A binder for the heme-scavenging protein HasA of Serratia marcescens faced a mixed chemical problem. The site combined aromatic and aliphatic side chains, which favor burial, with loops whose polar groups need hydrogen-bond partners once water is displaced.

Target sequence: MAFSVNYDSSFGGYSIHDYLGQWASTFGDVNHTNGNVTDANSGGFYGGSLSGSQYAISSTANQVTAFVAGGNLTYTLFNEPAHTLYGQLDSLSFGDGLSGGDTSPYSIQVPDVSFGGLNLSSLQAQGHDGVVHQVVYGLMSGDTGALETALNGILDDYGLSVNSTFDQVAAATAVGVQHADSPELLAA

Starting minibinder, 77 residues: SRRARNQRQMAGQSLAENLQDLQDALHNREFVSLSVKRELIDEIGEYSAADMARDGAKRAQYERAKREMLAEIDALQ

Predicted complex (target, then binder):
Amino acid sequence: MAFSVNYDSSFGGYSIHDYLGQWASTFGDVNHTNGNVTDANSGGFYGGSLSGSQYAISSTANQVTAFVAGGNLTYTLFNEPAHTLYGQLDSLSFGDGLSGGDTSPYSIQVPDVSFGGLNLSSLQAQGHDGVVHQVVYGLMSGDTGALETALNGILDDYGLSVNSTFDQVAAATAVGVQHADSPELLAA
Amino acid sequence: SRRARNQRQMAGQSLAENLQDLQDALHNREFVSLSVKRELIDEIGEYSAADMARDGAKRAQYERAKREMLAEIDALQ
């Protein structure tokens, strides 16, 4: 799956770094884990109790700011290393208003930004050192650092970084698609 | 399947250990909501149903832990 970004046009001039910082500031503080005792903290999986194709959570600070992580994700509650999220992380979506998660997939009612084709993976044995755990748990704690490091690893192939704007990233990733008449590019 | 995946987690531990882990999770850093934790009480019971049918002490342990966890969940909401 190729890396992609989708974003509301109002964010076209934002750097990825600035958007994620703004999102994290609005989502909440690093003490988010203390709010896990109520259903107002709606963190959970679609497709299972401890695993699924999505993990999603709304902010305990405002009950609106949210993210949806997509892929094939598993959380260790009854086994070791305990309290680890691992597996395949393919997408992250950010915005306001989390819906679904019971009979239908999670979705964001007012979508801001999504990343696709992340292709990040962790093994269970990596525990909290795994990249999937660090990215998702970081976001839950208002810390975008692990995600930004992973994005820089991807964006370096395009000559870009999290300091590039969404418009710049979209243009660079679409160049391959806009050059789709080239057989070499389609084959890549 | 989802059910098989959850059962794999529970299979490495005793009924007592699975109950204790869920009860500890009511108060600690967790990815999942209290509603999901309520569902997990039932899943532990389903997983251990054959053992509890053969061993009344395990049935009593499960029923006690279930009552305590449900009361705690209600108090936390």

All structures and binding effects here came from computation, not measurement. Each step mutated the best design so far, called the baseline.

## Step 1: N18F and F31S

The predicted effect of N18F with F31S was much weaker binding. Binder N18, in helix 2, had rested against target F78, while binder loop residue F31 had nestled among target Y55, Y75, L85, H133, Y137 and M140. The mutant could not be placed reliably. Serine probably left that largely hydrophobic pocket unfilled, although crowding by the new ring at position 18 may also have contributed. Both mutations were discarded.

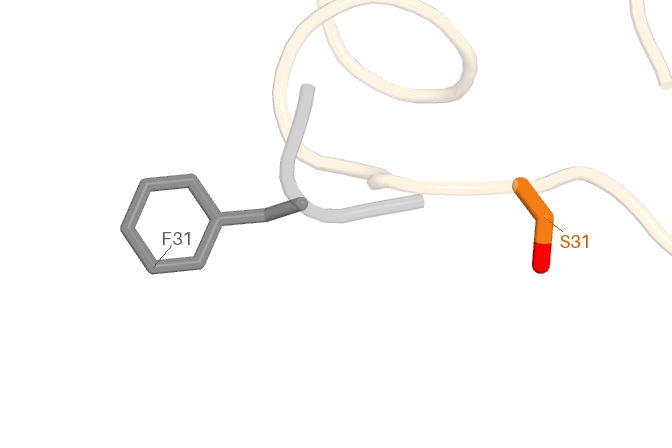
F31S, with the old binder overlaid on the new pose, the old side chain gray and the new orange; target residues, blue elsewhere, are too distant to draw. Only one of the repeated predictions is pictured each time, with dashes for its possible hydrogen bonds; the text follows the consensus of the predictions, so the two can differ.

## Step 2: Q9I

As modelled, Q9I was a large loss for binding. From helix 1, binder Q9 had hydrogen-bonded to the backbone of target Y75, L77 and F78 and touched F78 and N79. With isoleucine, no dependable binding arrangement emerged. A hydrocarbon side chain cannot replace an amide's hydrogen bonds, which probably explained the loss. Q9 stayed.

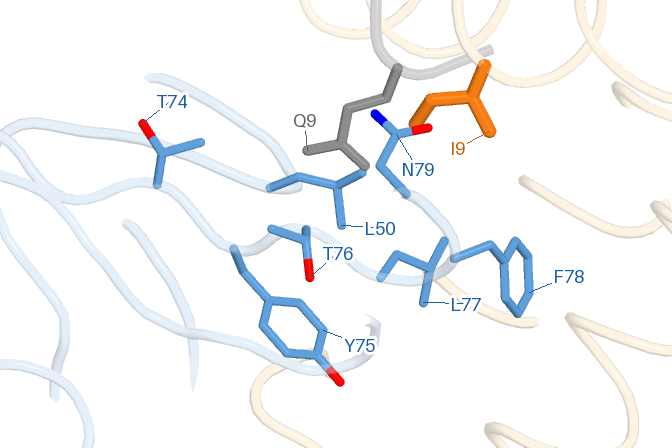
Q9I beside target L50 and T74 through N79.

## Step 3: R5E

R5E kept predicted affinity near the baseline. Binder R5, in helix 1, had hydrogen-bonded to target S51, and glutamate bonded to both that serine's side chain and its backbone. The binder shifted, trading contacts elsewhere. A hydroxyl can donate or accept hydrogen bonds, perhaps explaining why either charge was tolerated. The baseline stood.

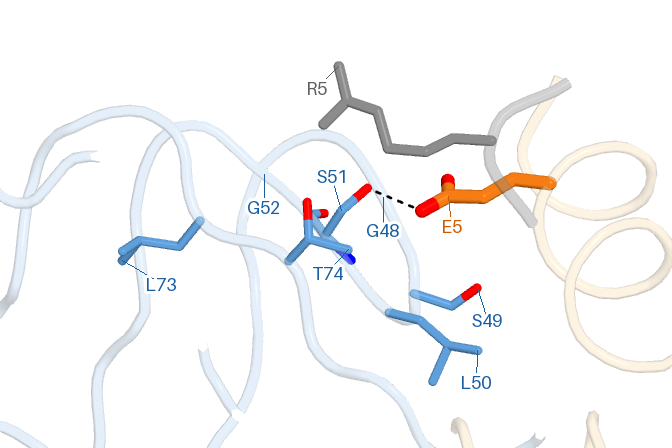
R5E near target G48 through G52, L73 and T74.

## Step 4: D21S

Carrying D21S, the binder was predicted to bind more readily. Both aspartate and serine at this helix 2 position lay against target F78, so no new contact explained the gain. Plausibly, a small neutral group cost less to bury beside the ring than a carboxylate did. D21S entered the baseline.

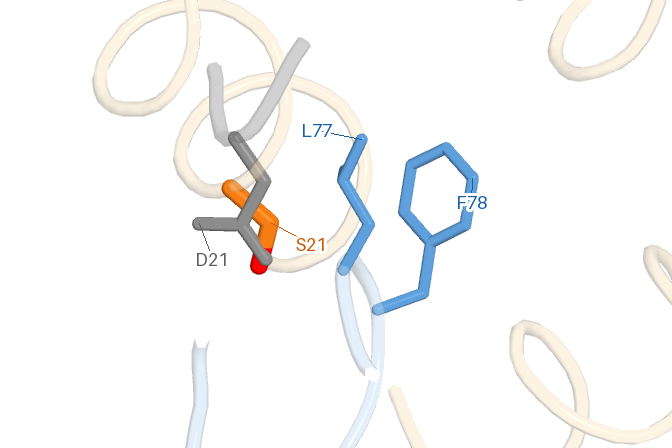
D21S beside target L77 and F78.

## Step 5: D24E and A50D

The expected effect of D24E with A50D was neither stronger nor weaker binding. These binder positions, in helices 2 and 3, had no persistent contact with the target before or after. Contacts changed elsewhere without evident net benefit, and the pair was not adopted.

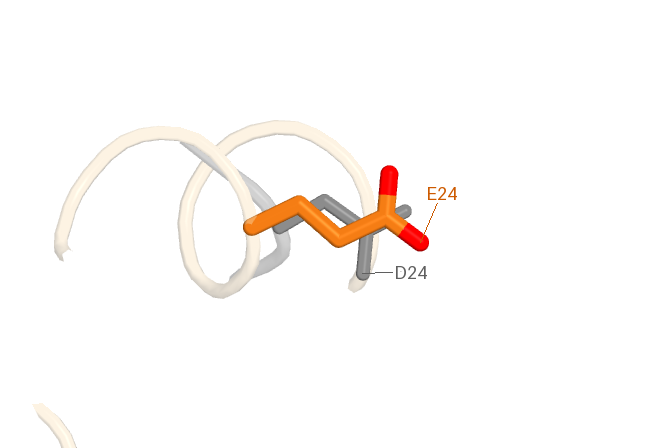
D24E, with no target residue near enough to draw.

## Step 6: A25H and S35K

In the model, A25H with S35K made little difference to binding. In binder helix 2, histidine preserved alanine's contact with target L77 and added packing and hydrogen bonds to Y75 and H83. In helix 3, lysine gave up serine's hydrogen bonds to target D39 and only grazed it, despite their opposite charges. A gain may have cancelled a loss, but the mutations were not separated. Neither was kept.

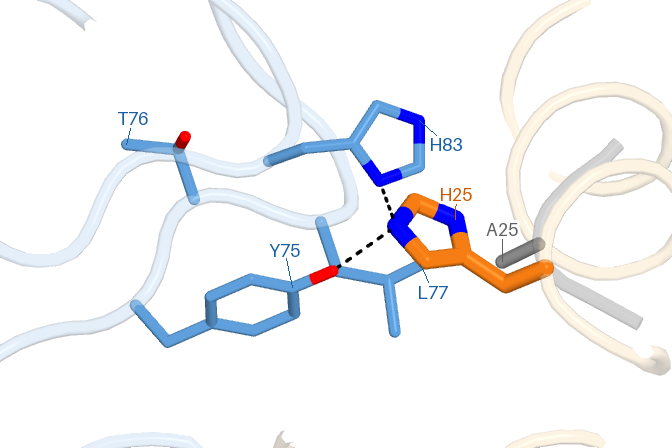
A25H among target Y75, T76, L77 and H83.

## Step 7: D24E and S48H

Relative to the baseline, D24E with S48H raised predicted affinity. Neither binder position, in helices 2 and 3 respectively, consistently touched the target before or after, so direct contacts offered no explanation. Glutamate favors helices more than aspartate does, yet D24E had brought no gain alongside A50D. The credit therefore belonged to the pair, and both were carried forward.

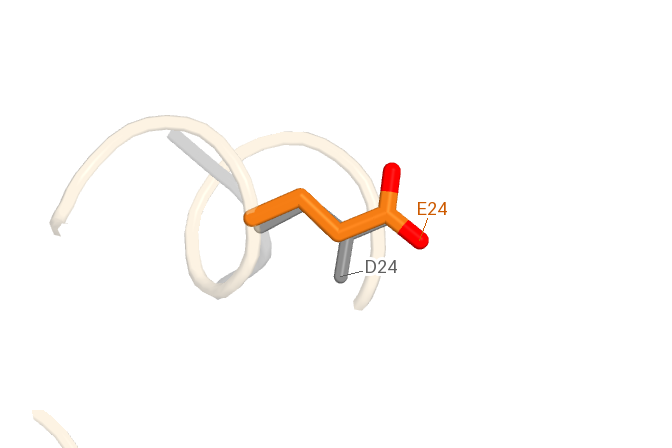
D24E, with the target too distant to show.

## Step 8: R3K and K37T

With R3K and K37T, the binder was expected to bind slightly more readily. These positions, in helices 1 and 3, made no lasting target contact in either form. Elsewhere, hydrogen bonds formed from binder R2 to target S49 and from binder S21 to the target L77 backbone, while binder N6 lost its bond to target S49. The small benefit was presumably indirect. Both mutations joined the baseline.

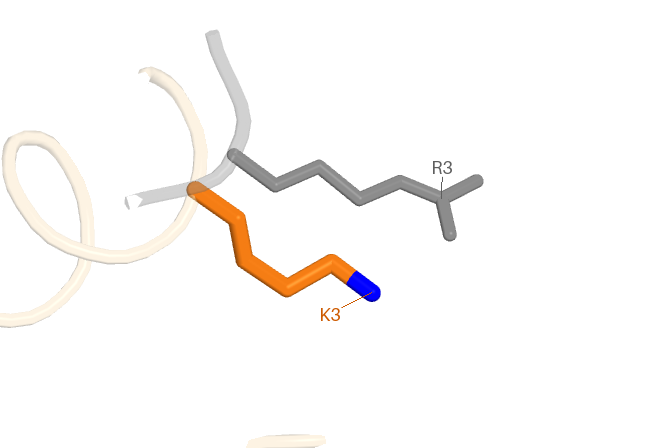
R3K, with no target residue within drawing range.

## Step 9: N6V and L22W

The computed effect of N6V with L22W was weaker binding. Valine in binder helix 1 touched target L50, as asparagine had. Tryptophan in helix 2, like leucine, merely brushed target L77 and F78. Binder R2 also lost target S49, and binder Q13 lost its packing against target F78. The added hydrophobic bulk apparently bought no closer fit, although either mutation could have been responsible. Both were dropped.

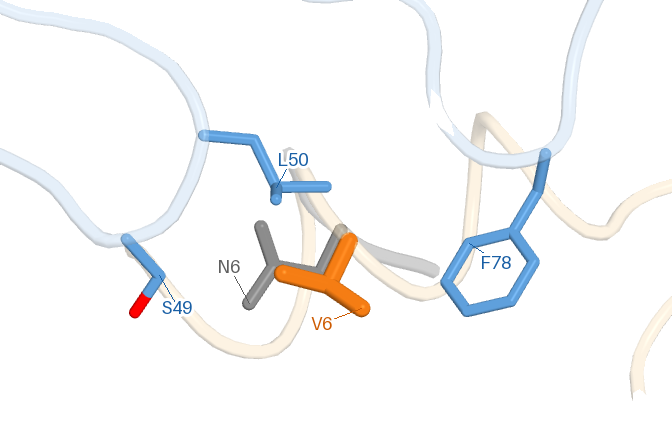
N6V near target S49, L50 and F78.

## Step 10: S21F and S33N

By prediction, S21F with S33N was a loss for binding. Binder F21 still touched target L77 and F78 and reached A82 and H83, but lacked serine's hydrogen bond to the L77 backbone. Binder loop residue N33 retained a backbone bond to target G43 and added contact with D39. The lost bond or the ring's bulk may have outweighed the additions, though S33N could not be excluded. The baseline was unchanged.

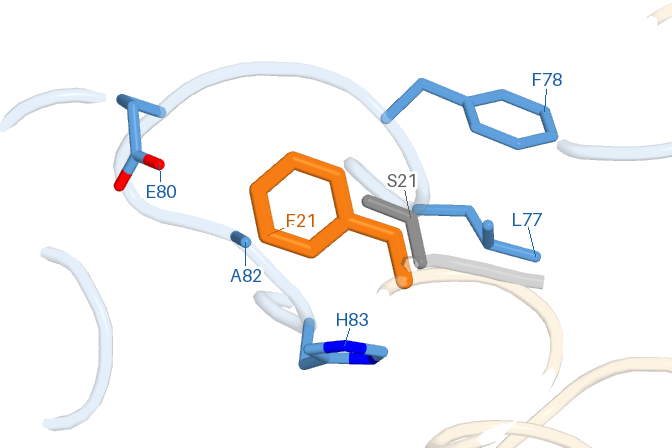
S21F among target L77, F78, E80, A82 and H83.

## Step 11: R29L and L76K

Against the baseline, R29L with L76K slightly lowered predicted affinity. Binder loop residue R29 had leaned on target H32 and V37; leucine instead met V30, Y137, M140 and S141, with a backbone bond to H32. In binder helix 4, lysine exchanged leucine's packing and backbone bond with target V37 for contacts with D39 and A40. Binder E30 also lost its hydrogen bond to target H83. The new contacts seemingly fell just short of compensating, and the pair was set aside.

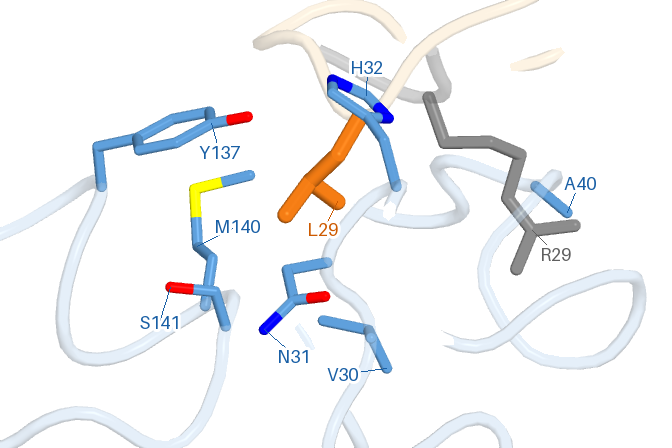
R29L near target V30, H32, Y137, M140 and S141.

## Step 12: A50D

Bearing A50D alone, the binder was predicted to bind about as before. Neither residue at this helix 3 position engaged the target steadily, which probably made the charge tolerable. Binder R2 lost its contacts with target S49, suggesting that these were dispensable. A50 remained.

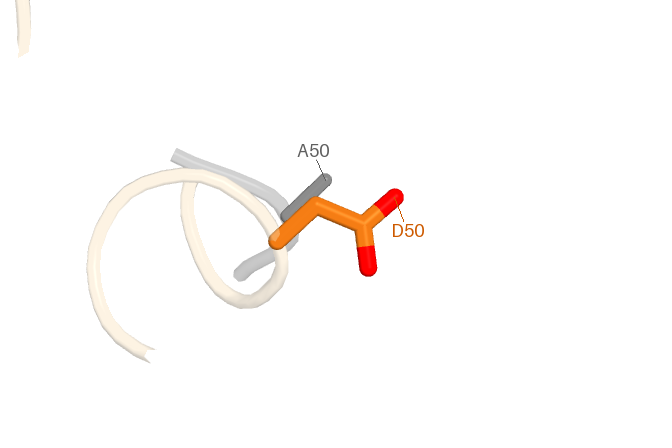
A50D, with no target residue close enough to appear.

## Step 13: K3A and Q13R

The modelled effect of K3A with Q13R was far weaker binding. Binder position 3 stayed out of contact. In the loop after helix 1, arginine preserved glutamine's packing and hydrogen bond with target F78 and added a salt bridge to E80. However, binder S21 lost contact with target F78, and binder S33 lost its backbone bond to target G43. These changes did not clearly explain so large a loss or identify the mutation responsible. Both were rejected.

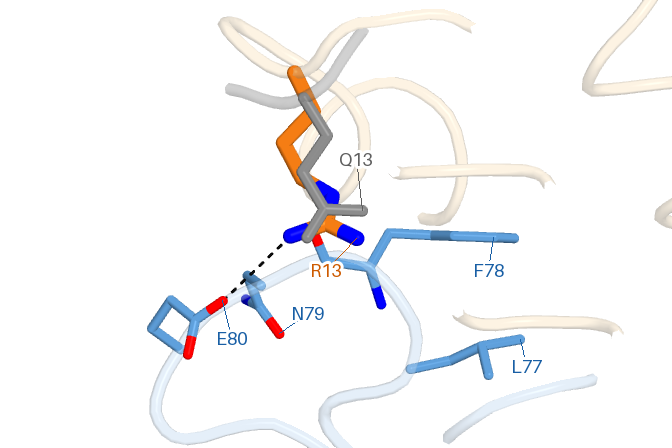
Q13R beside target L77, F78, N79 and E80.

## Step 14: L76Y

As computed, L76Y was essentially neutral for binding. Tyrosine in binder helix 4 retained leucine's packing and backbone bond with target V37, adding contact with N34 and a backbone bond to G35. Such loop contacts may only have repaid the cost of displacing water. L76 was retained.

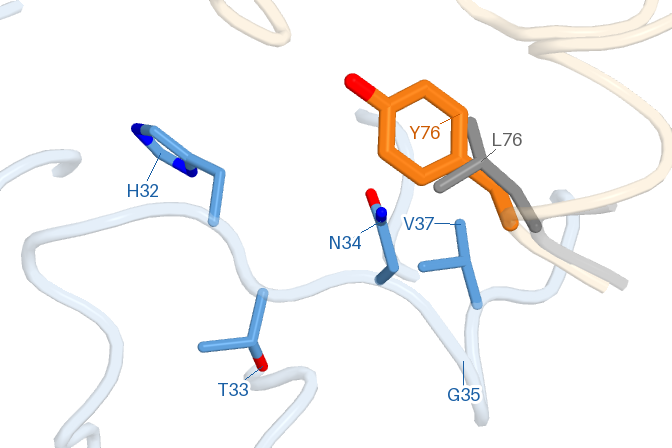
L76Y near target H32 through G35 and V37.

## What the target favored

The best design came from step 8 and carried R3K, D21S, D24E, K37T and S48H. It was predicted to bind far better than the starting design, with a confidently modelled interface.

Final sequence: SRKARNQRQMAGQSLAENLQSLQEALHNREFVSLSVTRELIDEIGEYHAADMARDGAKRAQYERAKREMLAEIDALQ

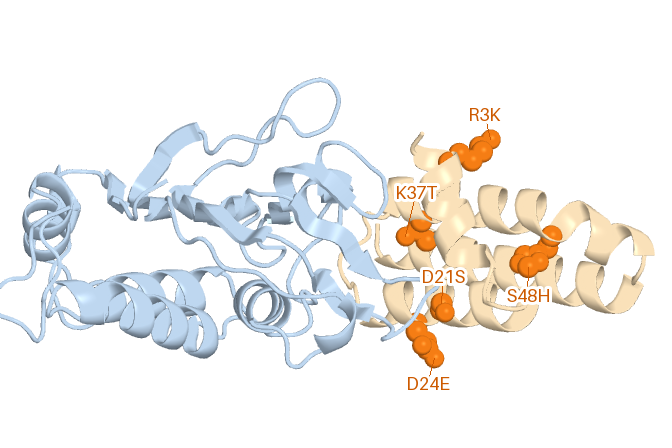
The final complex, with the target pale blue, the binder pale orange and the mutated side chains as orange spheres.

The predictions favored an interface built around two target regions. At the loop bearing target F78, the amide of binder Q9 bonded to the backbone, while binder M10, Q13, N18, L40 and I44 surrounded the ring. Nearby, binder position 21 favored small, neutral serine over aspartate, the only gain traced to a single mutation. In the pocket lined by target Y55, Y75 and Y137, the favored designs held an aromatic ring at binder position 31, with the neighboring E30 carboxylate bonding to target Y75 and H83. Backbone hydrogen bonds from binder S33, L34, S35 and L76 extended the interface.

The predictions argued against replacing the amide at binder position 9 with hydrocarbon. Less certainly, because the mutations were paired, they disfavored removing the ring at 31, adding large aromatics at 18, 21 or 22, and combining K3A with Q13R. Extra contacts, even a salt bridge, did not ensure higher predicted affinity, whereas some mutations without steady target contact improved it.